Student: The target is the nitrite reductase small subunit NirD from an unclassified Neptuniibacter.

Target sequence: MTTIDSNAEWIDLCSKNDLIPHSGVAAMHEGQQIALFYIPEYENEIFAVGNNDPFSGSNVLSRGLIGDLQGEPMVASPLYKQHFSLSSGACIEEPDVSVPVWPARFVDDQVQIML

Starting minibinder: GTIIYEIEYLNLLKKFEKMMKKKIEAYKLYYELKEKGLITKELKKEEKKINKKYLKDIDITLEEEIKYWESNIKLFKKYLKENEQ

This is the structural model for those sequences.
Amino acid sequence: MTTIDSNAEWIDLCSKNDLIPHSGVAAMHEGQQIALFYIPEYENEIFAVGNNDPFSGSNVLSRGLIGDLQGEPMVASPLYKQHFSLSSGACIEEPDVSVPVWPARFVDDQVQIML
Amino acid sequence: GTIIYEIEYLNLLKKFEKMMKKKIEAYKLYYELKEKGLITKELKKEEKKINKKYLKDIDITLEEEIKYWESNIKLFKKYLKENEQ
């Protein structure tokens, strides 16, 4: 196998026990603040987005209110209440604005994300 | 023994429930303000001060988060009341 210049790897971020269903928690990995949302009702139960709210500059999205728009999981930021898709990162109110998203999954008792 | 750790878990759930109720109330009040056109620059500045006070660390306790949402509720009610006259 030749060396591949990989752009993405699954990493262990935290324990499943660190998560609270229907709520967000914040995690830090190599300077990156990540908001994790555990929503068991969705087939891909866990979502990872950037914790920084681009409208305020504050790391607050993990404290936002989770919602659903026609089957798409959303979070409304605590500060100015803009809605971000937990699947795509897109802001509903300002379509040119988005937050980063990362694939997330459970493996055994670990939460993994693909950076 | 056994009953002690169940009581601790139930207390955690009650605290989480209280936090969620306060969060939901704060969002409802904010949306009411928005619908009435009352999201002013002054309100946004006060919101930002509350955010800096309570959300400075990556992890906060449920007690601290409850206080955060209670502070938001108080602020939003103030602006709603001042504009009902």

Tutor: All structures and outcomes here are computed, not measured in experiments.

Student: If the binder carried Y27Q and K44R, would it beat the starting sequence?

Tutor: Probably not; it is predicted to fall short, and its placement becomes uncertain. Y27 hydrogen-bonds to the backbone of target L65, A76 and S77, while K44 rests against target Y80. Glutamine may lack tyrosine's reach, though either substitution could be responsible.

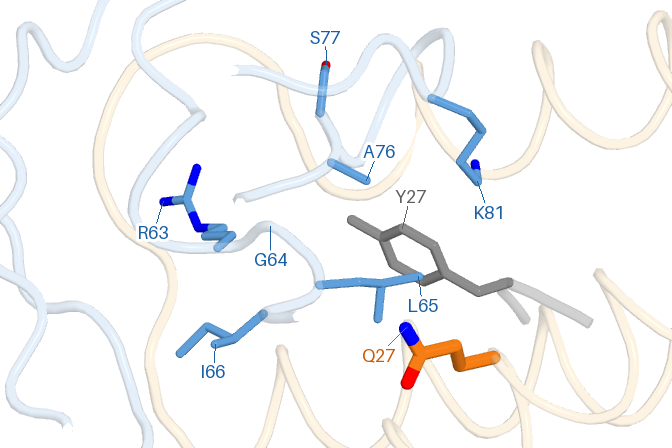
Y27Q near target L65, A76 and S77, with the old side chain gray, the new one orange and target residues blue. These views use one predicted model apiece and draw its polar contacts as dashes; the description keeps to bonds found in a majority of the models.

Student: Would N51L and L55M help or hurt?

Tutor: Help greatly, by prediction, so this becomes the parent sequence. In the binder's second helix, L51 gives up asparagine's hydrogen bond to target S58, keeps target L79 and adds target V60. M55, like the leucine before it, touches target V60 and R63. A better hydrophobic match plausibly explains the gain.

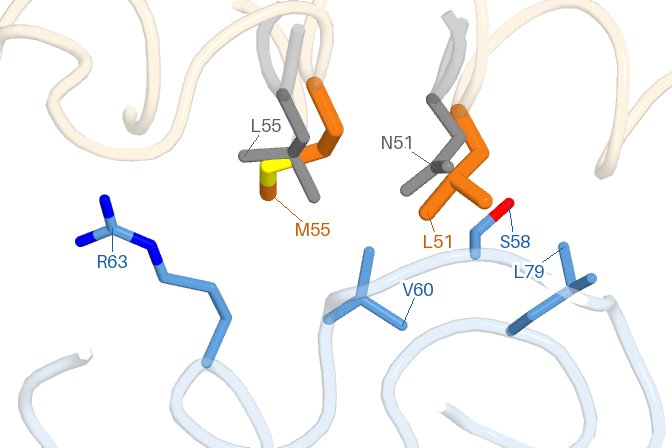
N51L and L55M beside target S58, V60, R63 and L79.

Student: Which way do Y27F, Y30F and F76E shift affinity?

Tutor: Likely far downward, with no reliable binding arrangement. Phenylalanine lacks the hydroxyl Y27 offers the target backbone. Y30, against target Y80 and K81, loses its hydroxyl too, and F76, which only grazes K81, becomes charged.

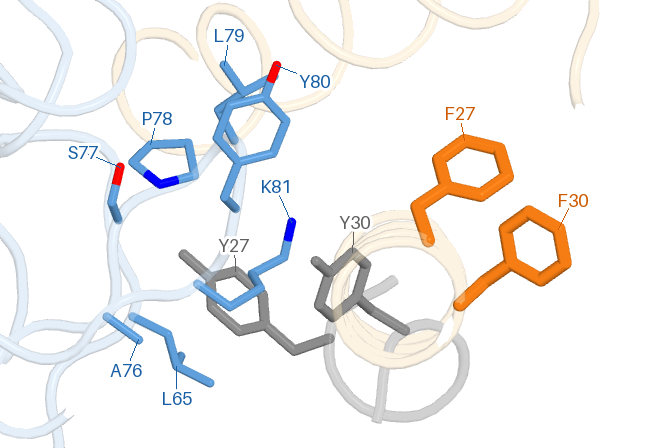
Y27F and Y30F overlaid on the parent's pose, near target S77, Y80 and K81.

Student: Would a design with I3E, Y9R and I58V beat the parent sequence?

Tutor: Most likely, yes, and it is carried forward. Positions 3 and 9 have no steady contact before or after. Loop residue 58 trades target A26 and Q33 for N59, keeping its backbone hydrogen bond to target R63. Elsewhere, K52 gains hydrogen bonds to target S56 and S58, and Y68 meets target P78, suggesting the binder settles differently.

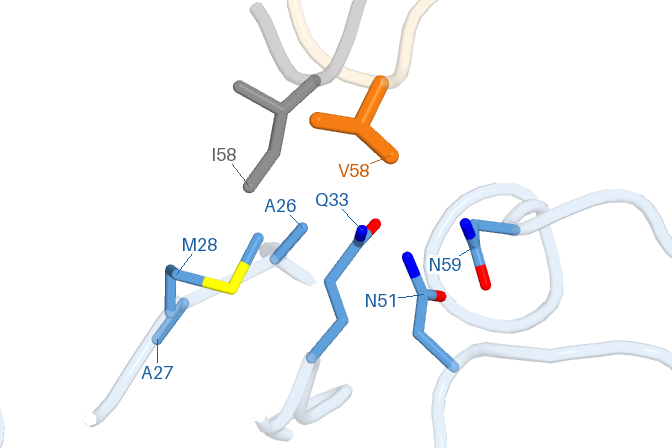
I58V near target A26, Q33 and N59.

Student: Do F16L, Y27W and L51M help or hurt?

Tutor: They are predicted to hurt badly, leaving the binder's position unresolved. In the parent sequence, F16 touches target I20, and L51 touches target V60 and L79. Both stay hydrophobic, so I suspect tryptophan, which cannot copy Y27's hydrogen bonding.

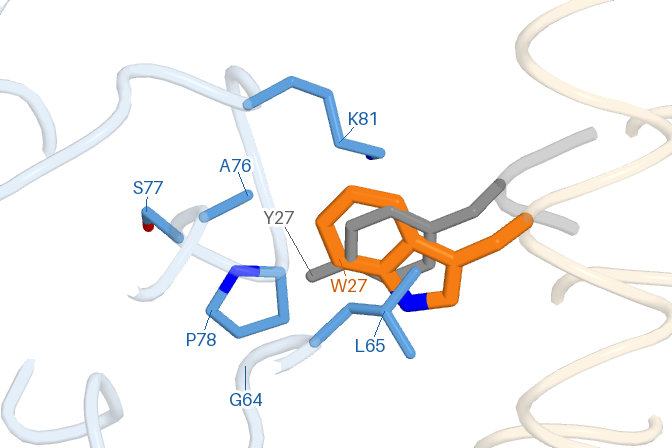
Y27W near target L65, A76, S77 and K81.

Student: Where does affinity go with F16M, K48F and F76N?

Tutor: Probably steeply down; no dependable complex emerges. The aromatic rings near target I20 and K81 disappear, and a new one replaces K48 against target L79. These modest contacts don't explain so large a drop.

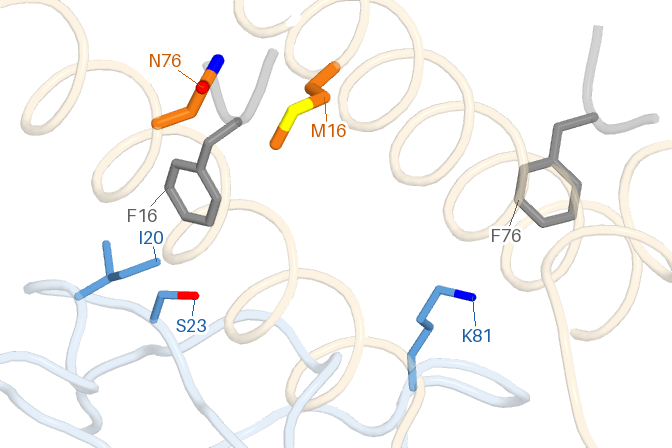
F16M and F76N overlaid on the parent's pose, near target I20, S23 and K81.

Student: Would F16Y, M55G and E65H outdo the parent sequence?

Tutor: Probably not; predicted binding is weaker. Y16 still meets target I20. G55 gains a backbone hydrogen bond to target R63 but loses methionine's packing, and H65 merely touches R63 where glutamate forms a salt bridge. Y30 and Y31 also lose hydrogen bonds to target Y80 and H83. The losses apparently outweigh the new contacts.

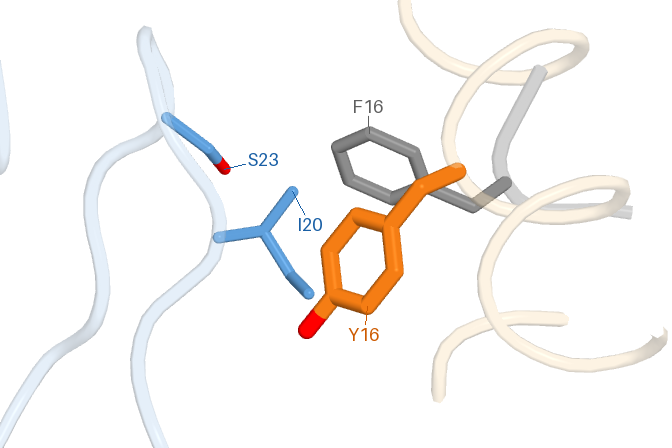
F16Y beside target I20 and S23.

Student: Would K44I and E47T help or hurt?

Tutor: Hurt severely, the predictions say. I44 still touches target Y80 but loses the backbone hydrogen bond there. T47, short and uncharged, gives up the salt bridge to target K81 and only brushes target L79. Y30 also lets go of target Y80, so this whole patch seems to loosen.

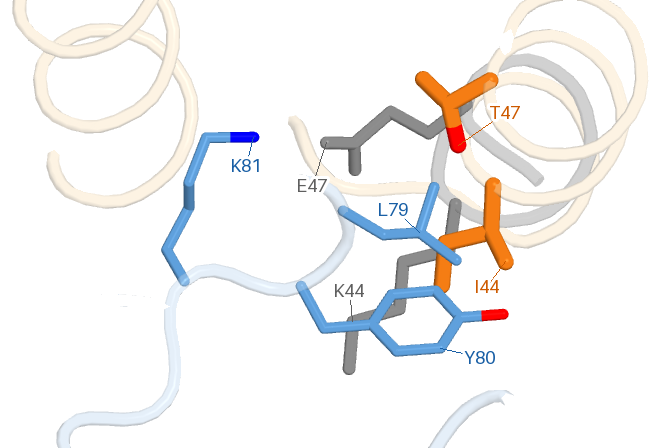
E47T and K44I near target L79, Y80 and K81.

Student: How do Y27F and Y68P shift affinity?

Tutor: Likely sharply downward, without a trustworthy placement. The Y27 hydroxyl is missing again, but proline also removes Y68's ring from target P78 and may distort the binder's third helix.

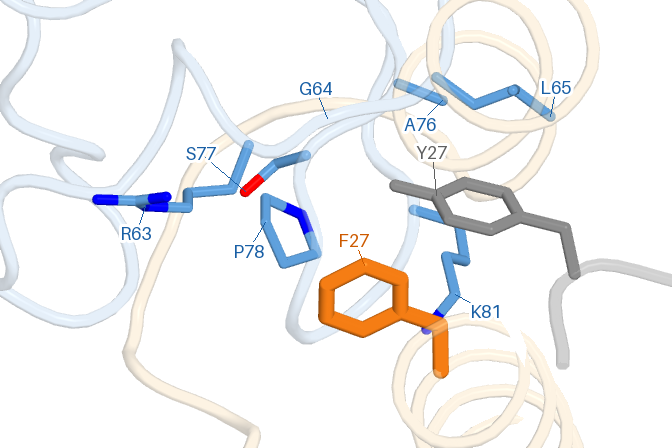
Y27F overlaid on the parent's pose, near target L65, A76 and S77.

Student: If Y27W came with L51F, would that design beat the parent sequence?

Tutor: Probably not; it is expected to fall far short. W27 adds contact with target P78 but loses the hydrogen bonds to the target backbone, while F51 spreads onto target S56 and S58. Y30 loses target Y80, and Y31 its packing against target K81. Extra bulk seems a poor replacement for well-placed hydrogen bonds.

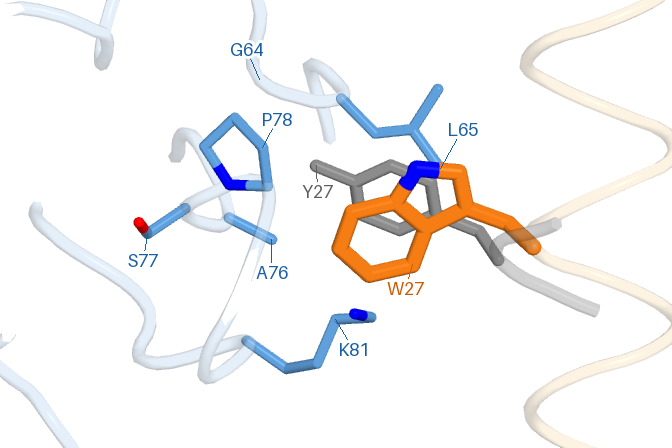
Y27W among target L65, A76, S77, P78 and K81.

Student: Do K44H and K48Y help or hurt?

Tutor: Neither, really, by prediction, so the parent sequence stays. H44 keeps touching target Y80 without the backbone hydrogen bond, and position 48 moves from target L79 to S56. Since K44I loses that same bond, this points toward E47T as the costlier half of that earlier pair.

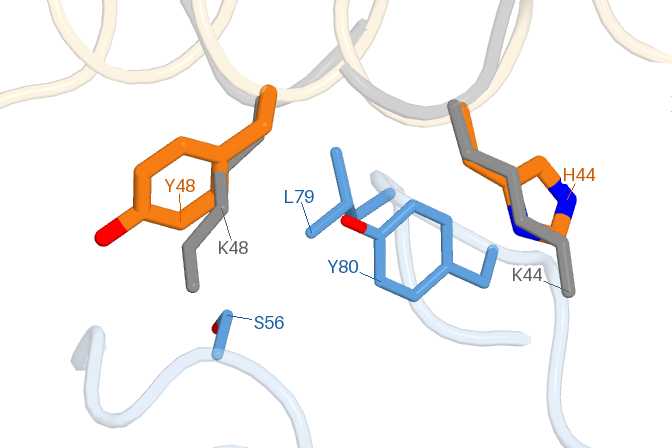
K48Y and K44H near target S56, L79 and Y80.

Student: Which direction for Y30Q, E47Y and V58N?

Tutor: Affinity likely plunges, and the binding arrangement is unclear. Y30's ring and E47's charge, both directed at the target's Y80 and K81 patch, go together, which may be decisive. V58, beside target N59, also turns polar.

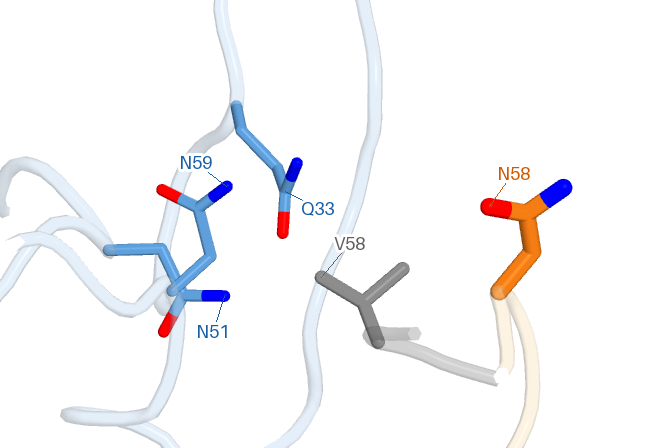
V58N overlaid on the parent's pose, near target Q33, N51 and N59.

Student: Would K23W, K48W and V58L beat the parent sequence?

Tutor: Probably not; predicted binding is much weaker, with no settled position. K23 hydrogen-bonds to the backbone of target R63 and G64, which rigid tryptophan is unlikely to reproduce. Larger side chains by target L79 and N59 might add crowding.

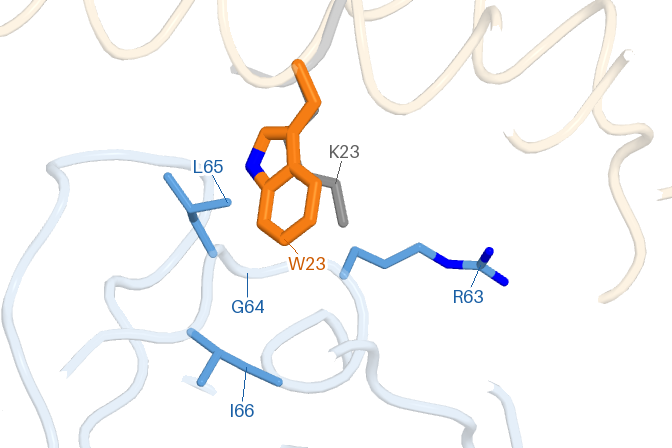
K23W overlaid on the parent's pose, near target R63, G64 and L65.

Student: Would I60A, W69Y and E84N help or hurt?

Tutor: Help, according to the prediction, making this the parent sequence. A60 swaps packing against target R63 for a backbone hydrogen bond. Y69 only skims target R63 and P78, where tryptophan leans on P78, and position 84 stays out of steady contact. Elsewhere, K34 gains a salt bridge to target E93, and Y31 and K48 bond to the target backbone, though F16 leaves target I20 and M55 leaves target V60. Smaller side chains may allow better seating.

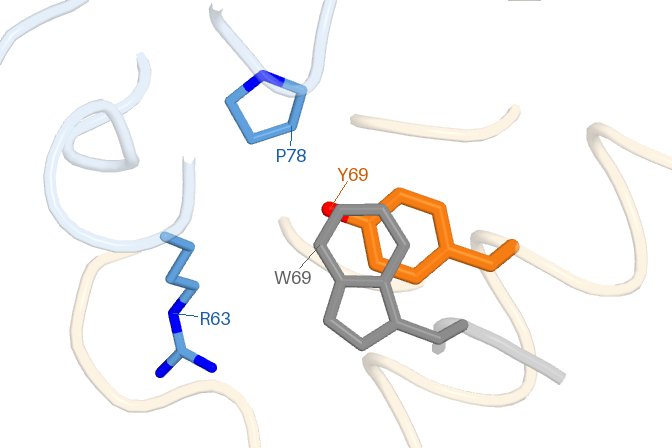
W69Y near target R63 and P78.

Student: How do E6S, N72L and N83D move affinity?

Tutor: Likely downward. S6 removes a like-charge pairing with target D18, but also the contact itself. L72 cannot make asparagine's hydrogen bond to target K81, a plausible cost. Position 83 has no steady contact either way.

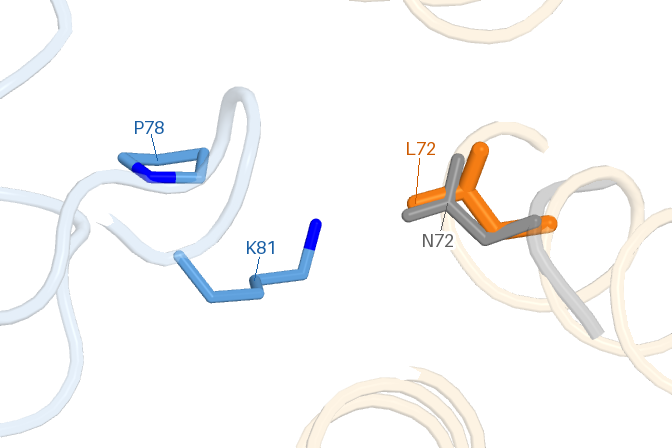
N72L near target P78 and K81.

Student: Would E3I, R9S and K52L beat the parent sequence?

Tutor: Probably not; the design is predicted to be far weaker, and its placement is doubtful. R9 now touches target I20, which serine may not reach, and leucine cannot supply K52's hydrogen bond to target S56. E3 pairs with target M28 through its backbone, so the contacts don't show why its side chain would matter.

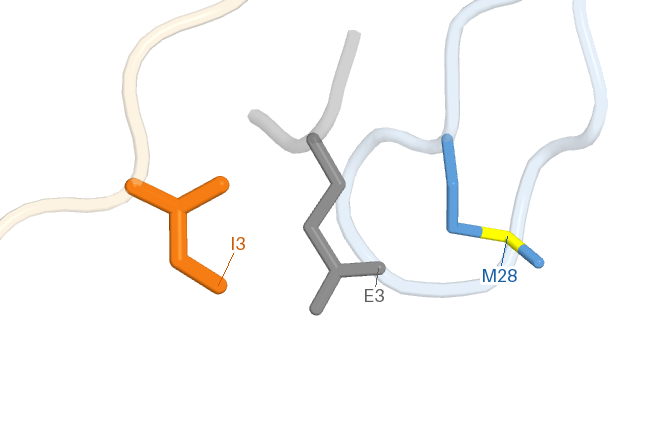
E3I overlaid on the parent's pose, beside target M28.

Student: Which design is best overall?

Tutor: The one combining I3E, Y9R, N51L, L55M, I58V, I60A, W69Y and E84N. It is predicted to bind far better than the start, with a confidently modelled interface.

Final sequence: GTEIYEIERLNLLKKFEKMMKKKIEAYKLYYELKEKGLITKELKKEEKKILKKYMKDVDATLEEEIKYYESNIKLFKKYLKENNQ

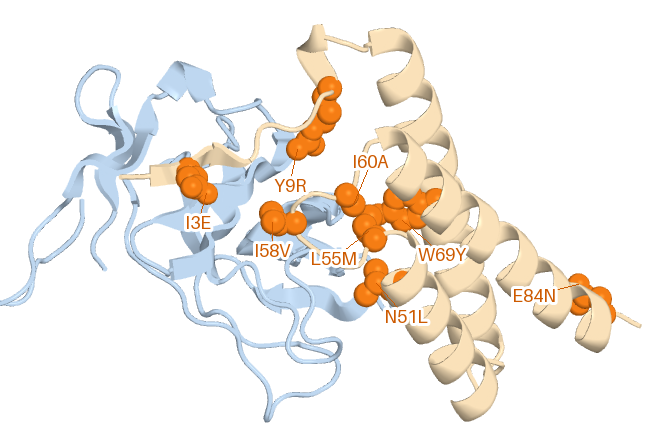
The final complex, with the target pale blue, the binder pale orange and side chains that differ from the start as orange spheres.

Student: What does this target want from a binder?

Tutor: No substitution is tested alone, so individual roles are inferred. The predictions favor tyrosine at 27 and lysine at 23 for hydrogen bonds to the target backbone. Around target Y80 and K81, they favor Y30, Y31, an acidic E47 and a polar N72. Target L79 suits a medium-sized hydrophobic residue like L51, while target R63 suits M55, an acidic E65 and backbone bonds from V58 and A60. K52 bonds to target S56, and the binder's opening strand pairs with target A26 and M28.

Positions 44 and 48 look more tolerant. The predictions disfavor replacing Y27, even with another aromatic, removing the salt bridges to target K81 and R63, and trading hydrogen bonds for hydrophobic bulk.